The target is an ASCH domain-containing protein from Paenibacillaceae.

Target sequence: MLFKGYILEGIANSTISLAFRRWSKARVKKGSQLHTSIGLIEIMSIVIVADTEITESDVVLAGFSTRSALFKELDSFSQEGDIYRIGVSRVGADPREELRERDILTDAEWSNLLIRLGRLDRASSSGPWTSEFLKLIDKHPGVRSTELAAAIGWETEKLKLNVRKLKNLGLTISLGTGYQISPRGKALMDKF

Starting nanobody, numbered sequentially along the chain: QVQLQESGGGLVQAGGSLRLSCAASGSTYGIVFTGWYRQAPGKEREFVAAIELGGDTKYADSVKGRFTISRDNAKNTVYLQMNSLKPEDTAVYYCAVKGWFSLTKLYWGQGTQVTVSS

Here is the predicted structure of the unmutated complex.
């Protein structure tokens, strides 16, 4: 199953979440993962539909401006066989963007996050730092990294490297200047 | 609000064994470190053993090979198995915990007496 470049762009930015094919038999199944230029795309659903079941919303979510354009493309695949409505998504939205928005965690997920933070703290020759960095960023959103580093007596490049580790856990967001706490980071801070 | 309850102390002959327990109640997901410390009469409180949230353990040199720290997550309890006890191990043994948000502050239990007779 192949996609045109503009369809891949629409899948990447979440404006496209459907694909339509006419096949004599299904060529993909729910859970199939497709390697593309935008990464992995997963088949979220596959359903046989009548042409009357294709809504105007479906047309838009498939990346077409008109119903006529959709059916013209269906006819280019096959003149015979069933119409398949296929739910598609890139595997995870940008993992860092999705992770930063996950602010409702189970106790096991919180424990796993604390274990990871503990490993970062133990690996530091400057001593434990993760809770203090999150406090600093929460208190001073948008402050330059040079000023943050000076306030806590850290070398600026080392602070920036360590904040990137927190960002990779979804706890911080980089701004044009400085940083802010993410929804996930705020939930962690509010837990204690 | 974490509450710590220690148990398992007592009198034992040299070469014997005891198992200390530290039961934590309240919110335990914020605890990242649980340690055992001891204080003999006239001495400063000293580190004995610790277990971190991820399972990593640490021991004072004086107890390595004789003491084993472990955790039962279902019971929210940390154990100190003390084998090959010596009179020098006589002390009040304290459980202590650290929370992630306050990594420099220990929260202490009340202590349990261990006495090793010769």

Every structure here is a computed model, and every binding outcome is a prediction drawn from those models rather than a measurement.

What does V to W at position 32, in the binder's CDR1, do?

Result: The mutant scores below the starting design, our first parent. Neither is placed reliably on the target, so contacts cannot explain the drop.

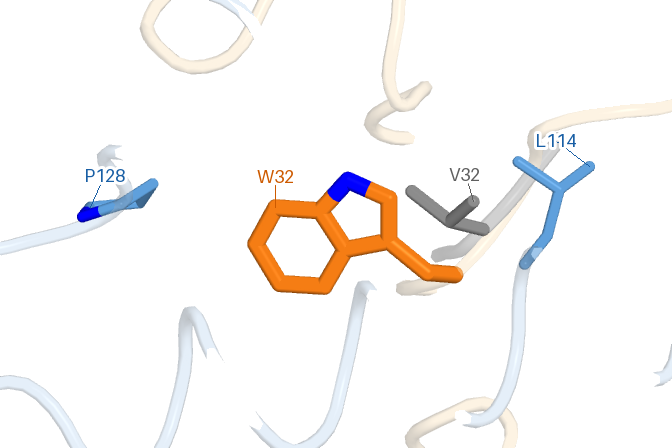
V to W at 32 near target L114 and P128, with the old side chain gray, the new one orange and target residues blue. Throughout, dashed lines are the polar contacts of just the one model drawn; the text follows the consensus of the predictions, so the two can differ.

How about F to L at position 101, in CDR3?

Result: The swap is predicted to be tolerated, with no real change. The binding pose stays uncertain with either hydrophobic residue, and the parent is kept.

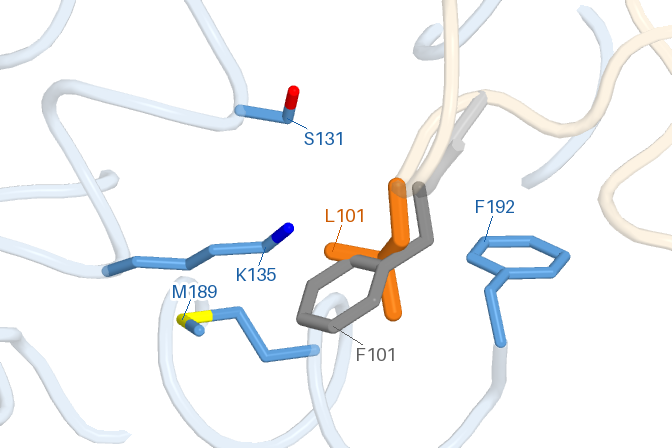
F to L at 101, with target S131, K135, M189 and F192.

What happens with V to F at position 32?

Result: The calculation disfavors it, again without a trustworthy pose. Both aromatics lose to valine, which may mean room is limited here.

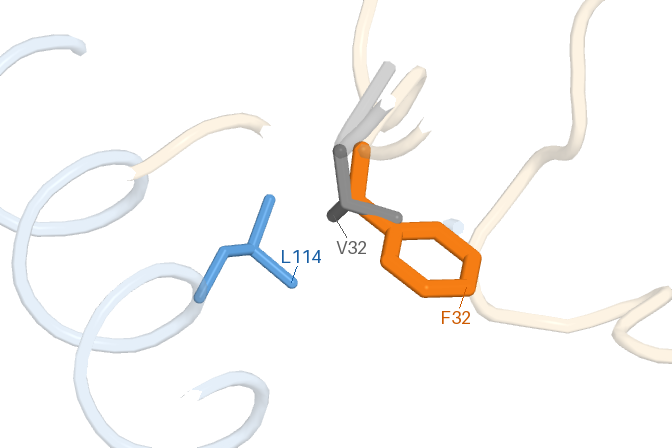
V to F at 32, with target L114.

And F to S at position 101?

Result: This is a predicted gain, and the mutant becomes the parent. The model now settles on a pose, with the backbone of S101 hydrogen bonding to target K135. Since leucine made no difference, a small or polar side chain may be what helps this loop sit against the target.

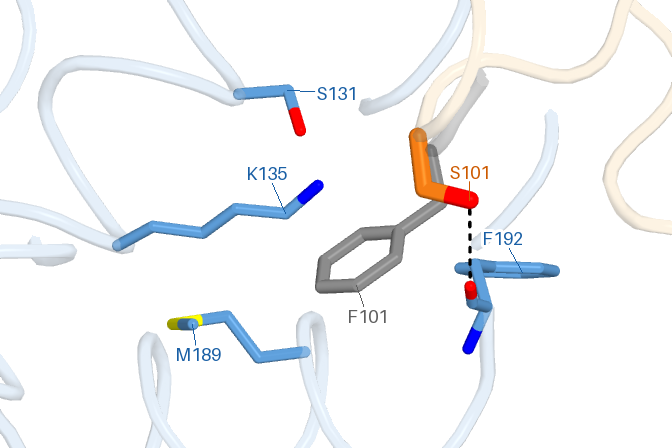
F to S at 101, with target S131, K135, M189 and F192.

What comes of G to D at position 30, in CDR1?

Result: The mutation is predicted to be very damaging. G30 only grazes target L114 and F192, yet with aspartate the pose becomes unreliable. A charge beside those hydrophobic residues is plausibly costly.

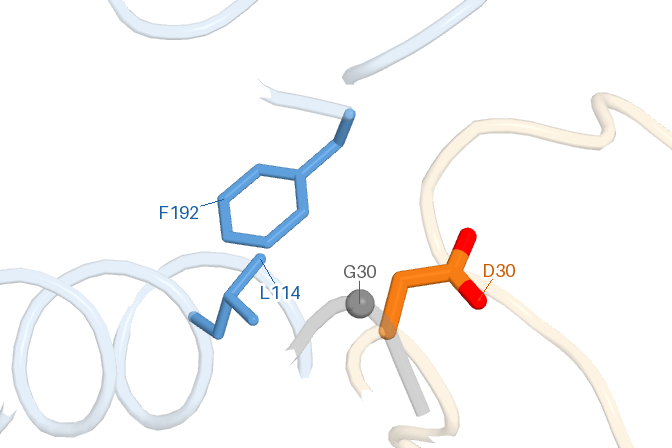
G to D at 30, with target L114 and F192.

What about G to A at the same position?

Result: Alanine scores below the parent, and it too leaves the pose uncertain. Charge therefore cannot be the whole story. The loop may need glycine's tiny size or its backbone freedom, so G30 stays.

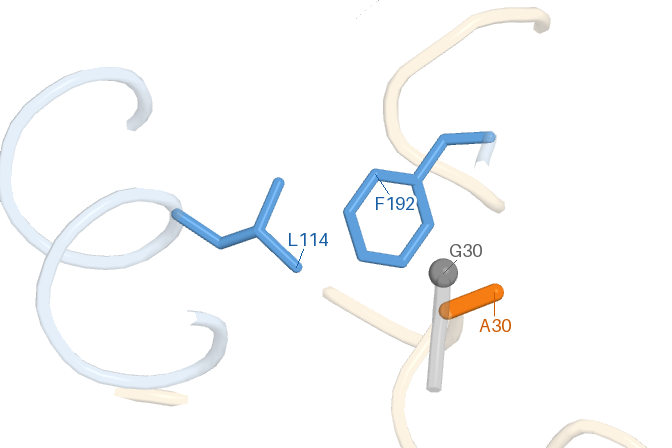
G to A at 30, with target L114 and F192.

How does E to Y at position 52, in CDR2, fare?

Result: The calculation favors it, and Y52 is carried forward. E52 lay against target R122 and formed a salt bridge with it. Tyrosine gives up the charge pair but keeps the packing, and an aromatic ring is a good partner for arginine's flat, charged group. The binder's D56 also gains a salt bridge to target R119, which may contribute.

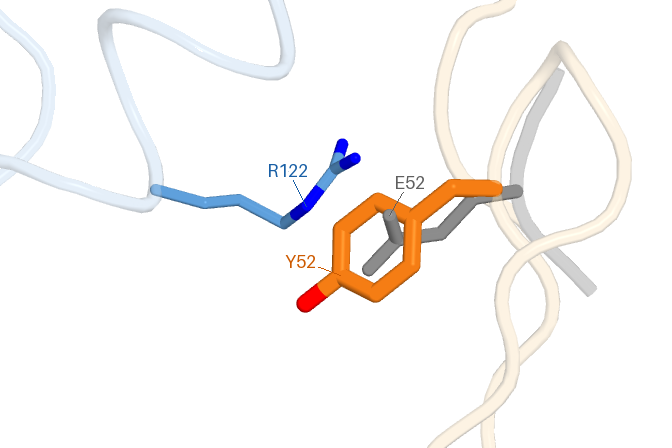
E to Y at 52, with target R122.

What does D to Y at position 56, also in CDR2, bring?

Result: It brings a large predicted loss. D56 forms salt bridges with target R119 and R122, which a neutral tyrosine cannot do, and the mutant has no dependable pose. The trade that suits position 52 does not transfer here.

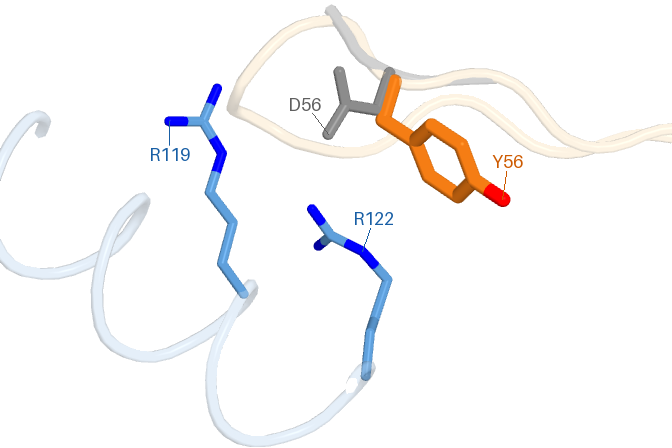
D to Y at 56, overlaid on the parent's pose, with target R119 and R122.

Next, what about W to S at position 100, in CDR3?

Result: The mutant scores far below the parent. W100 nestles among target L114, L117, S131, L134, L188, M189 and F192, and hydrogen bonds to T130. Serine is much too small to fill this mostly hydrophobic site, and the model no longer places the binder with confidence. The tryptophan looks like the main anchor.

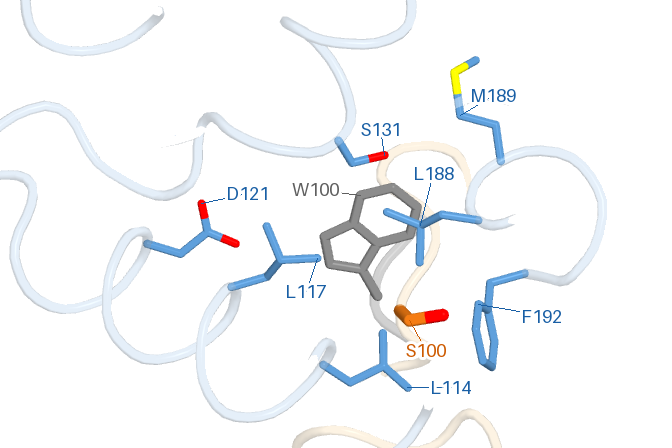
W to S at 100, overlaid on the parent's pose, with target residues including L114, L117, L188, M189 and F192.

What is the effect of Y to L at position 29, in CDR1?

Result: Leucine is predicted to be advantageous and joins the parent. Y29 rested on target K191 and F192, whereas L29 keeps F192 and meets D107 and W110. A branched hydrophobic side chain may fit better between the target's aromatic rings. The gain comes even though the binder's D56 loses its salt bridge to R119.

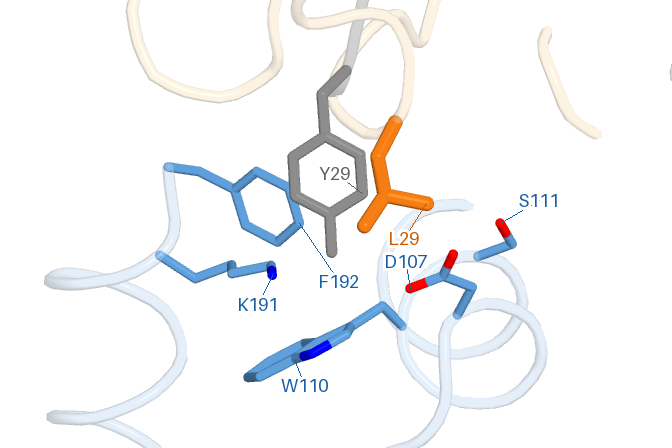
Y to L at 29, with target D107, W110, K191 and F192.

How does D to F at position 56 turn out?

Result: It is strongly disfavored by the calculation. The salt bridge to target R122 disappears, along with any reliable pose. Phenylalanine and tyrosine both add bulk and remove charge, and either change could be responsible.

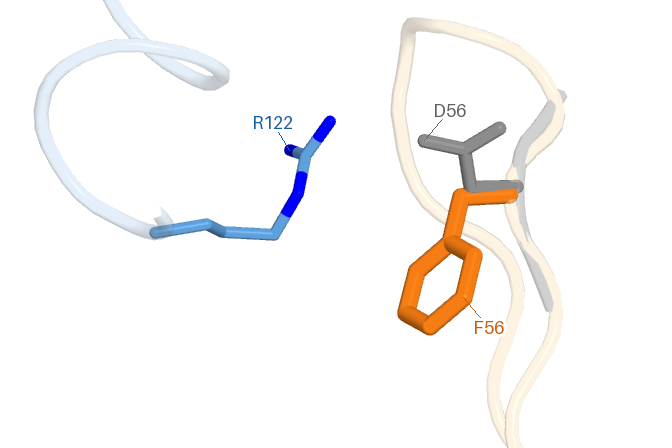
D to F at 56, overlaid on the parent's pose, with target R122.

What follows from S to L at position 101?

Result: The mutant scores below the parent. In this parent, S101 only brushes target S131, E132, K135 and F192. L101 presses against K135 and F192 and makes a backbone hydrogen bond to K135, so the contacts do not explain the loss. It does agree with the earlier preference for serine over larger hydrophobic residues.

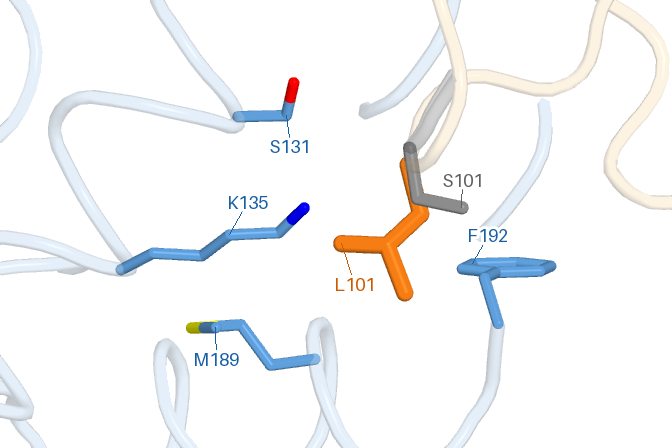
S to L at 101, with target S131, K135, M189 and F192.

What does L to R at position 53, in CDR2, do?

Result: A large loss is predicted. L53 lies against L114 and I115 on a target helix, and with arginine the pose is no longer dependable. A long, charged side chain is probably a poor match for that greasy surface.

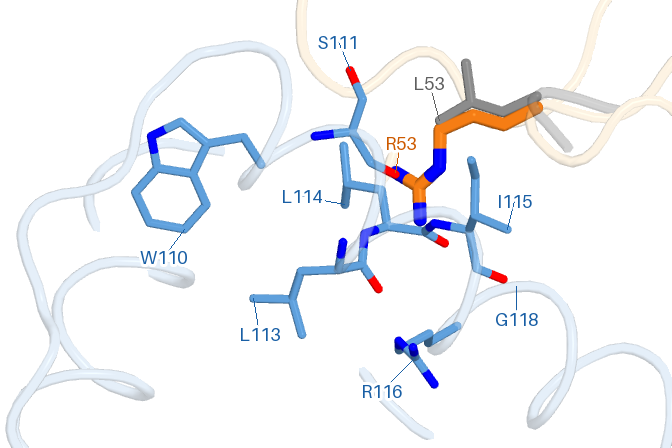
L to R at 53, overlaid on the parent's pose, with target residues including W110, L114 and I115.

And L to T at position 53?

Result: Threonine also scores far below the parent. It still touches target I115 but no longer reaches L114, and a new hydrogen bond from the binder's S101 to the backbone of target F192 does not make up the difference. Both replacements suggest a need for hydrophobic cover over L114 and I115, so L53 stays.

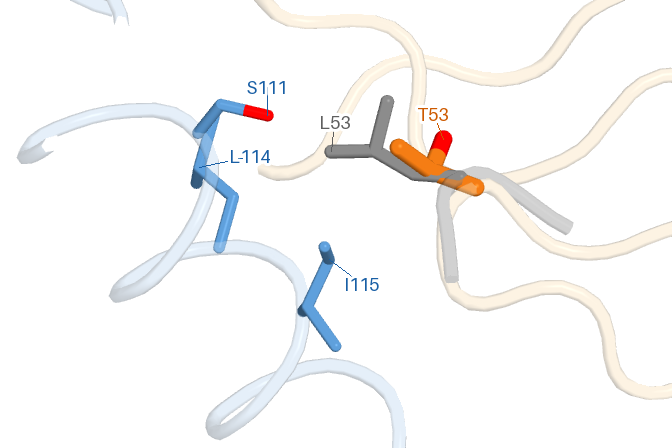
L to T at 53, with target S111, L114 and I115.

What happens with D to E at position 56?

Result: Glutamate is predicted to be tolerated, scoring about level with the parent, which keeps D56. The salt bridge to target R122 survives the longer side chain. Set beside the aromatic mutants, this suggests that negative charge matters more than exact length.

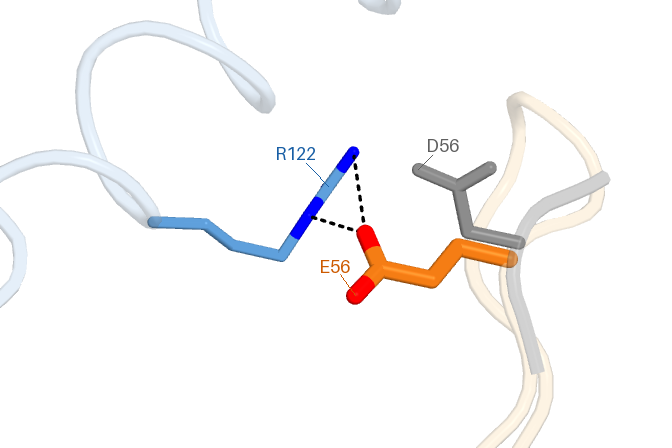
D to E at 56, with target R122.

How about L to T at position 29?

Result: The calculation disfavors this mutation. Threonine loses leucine's contacts with target D107 and W110 and only skims F192. With tyrosine also behind leucine, the site seems to suit a medium-sized hydrophobic side chain.

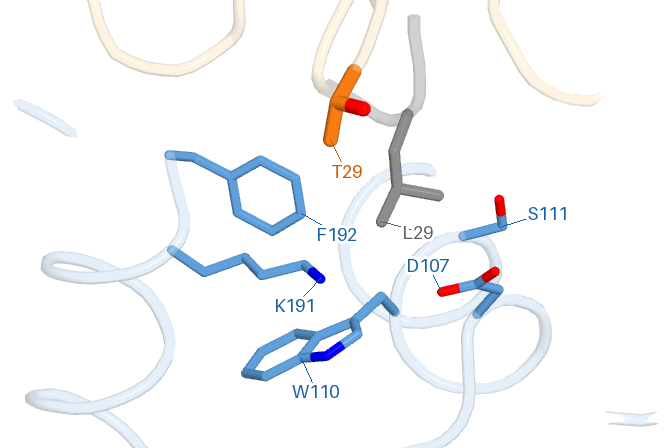
L to T at 29, with target D107, W110, K191 and F192.

What comes of L to P at position 103, in CDR3?

Result: This is a large predicted gain, and the mutant becomes the parent. L103 touched target D121 and P128, while P103 rests only on P128, so added contact is not the explanation. Proline may stiffen CDR3 in a suitable shape, or it may help to remove a greasy side chain from beside the charged D121.

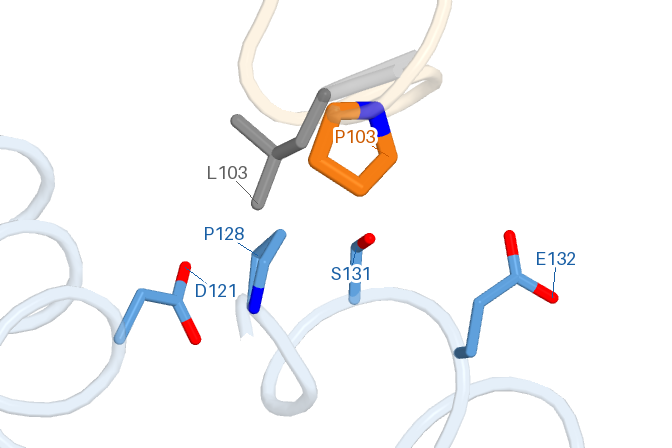
L to P at 103, with target D121, P128, S131 and E132.

The best design overall carries Y to L at 29, E to Y at 52, F to S at 101 and L to P at 103. It scores far above the start and has a confidently modelled interface.

Final sequence: QVQLQESGGGLVQAGGSLRLSCAASGSTLGIVFTGWYRQAPGKEREFVAAIYLGGDTKYADSVKGRFTISRDNAKNTVYLQMNSLKPEDTAVYYCAVKGWSSPTKLYWGQGTQVTVSS

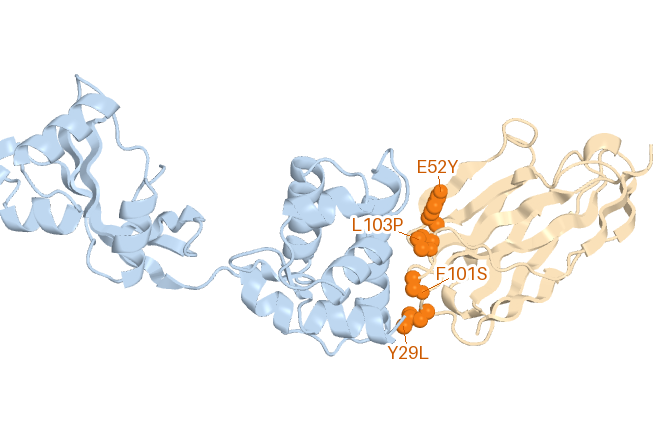
The final complex, with the target pale blue, the binder pale orange and the side chains that differ from the start as orange spheres.

For this target, the predictions favor a large aromatic anchor with snug hydrophobic contacts around it. The binder's W100 sits among target L114, L117, L134, L188 and F192 and hydrogen bonds to T130 and S131. Leucine at binder position 29 covers target W110 and F192, and leucine at 53 covers L114 and I115. Target R122 is best served by tyrosine at binder position 52 together with an acid, D or E, at 56.

Elsewhere on the binder, the calculations prefer compact residues: glycine at 30, valine at 32 against target L114, serine at 101 with its backbone bonded to target K135, and proline at 103 against target P128. They argue against shrinking W100, giving position 30 a side chain, putting aromatics at 32 or 56, placing bulky hydrophobic residues at 101, or making 29 or 53 polar.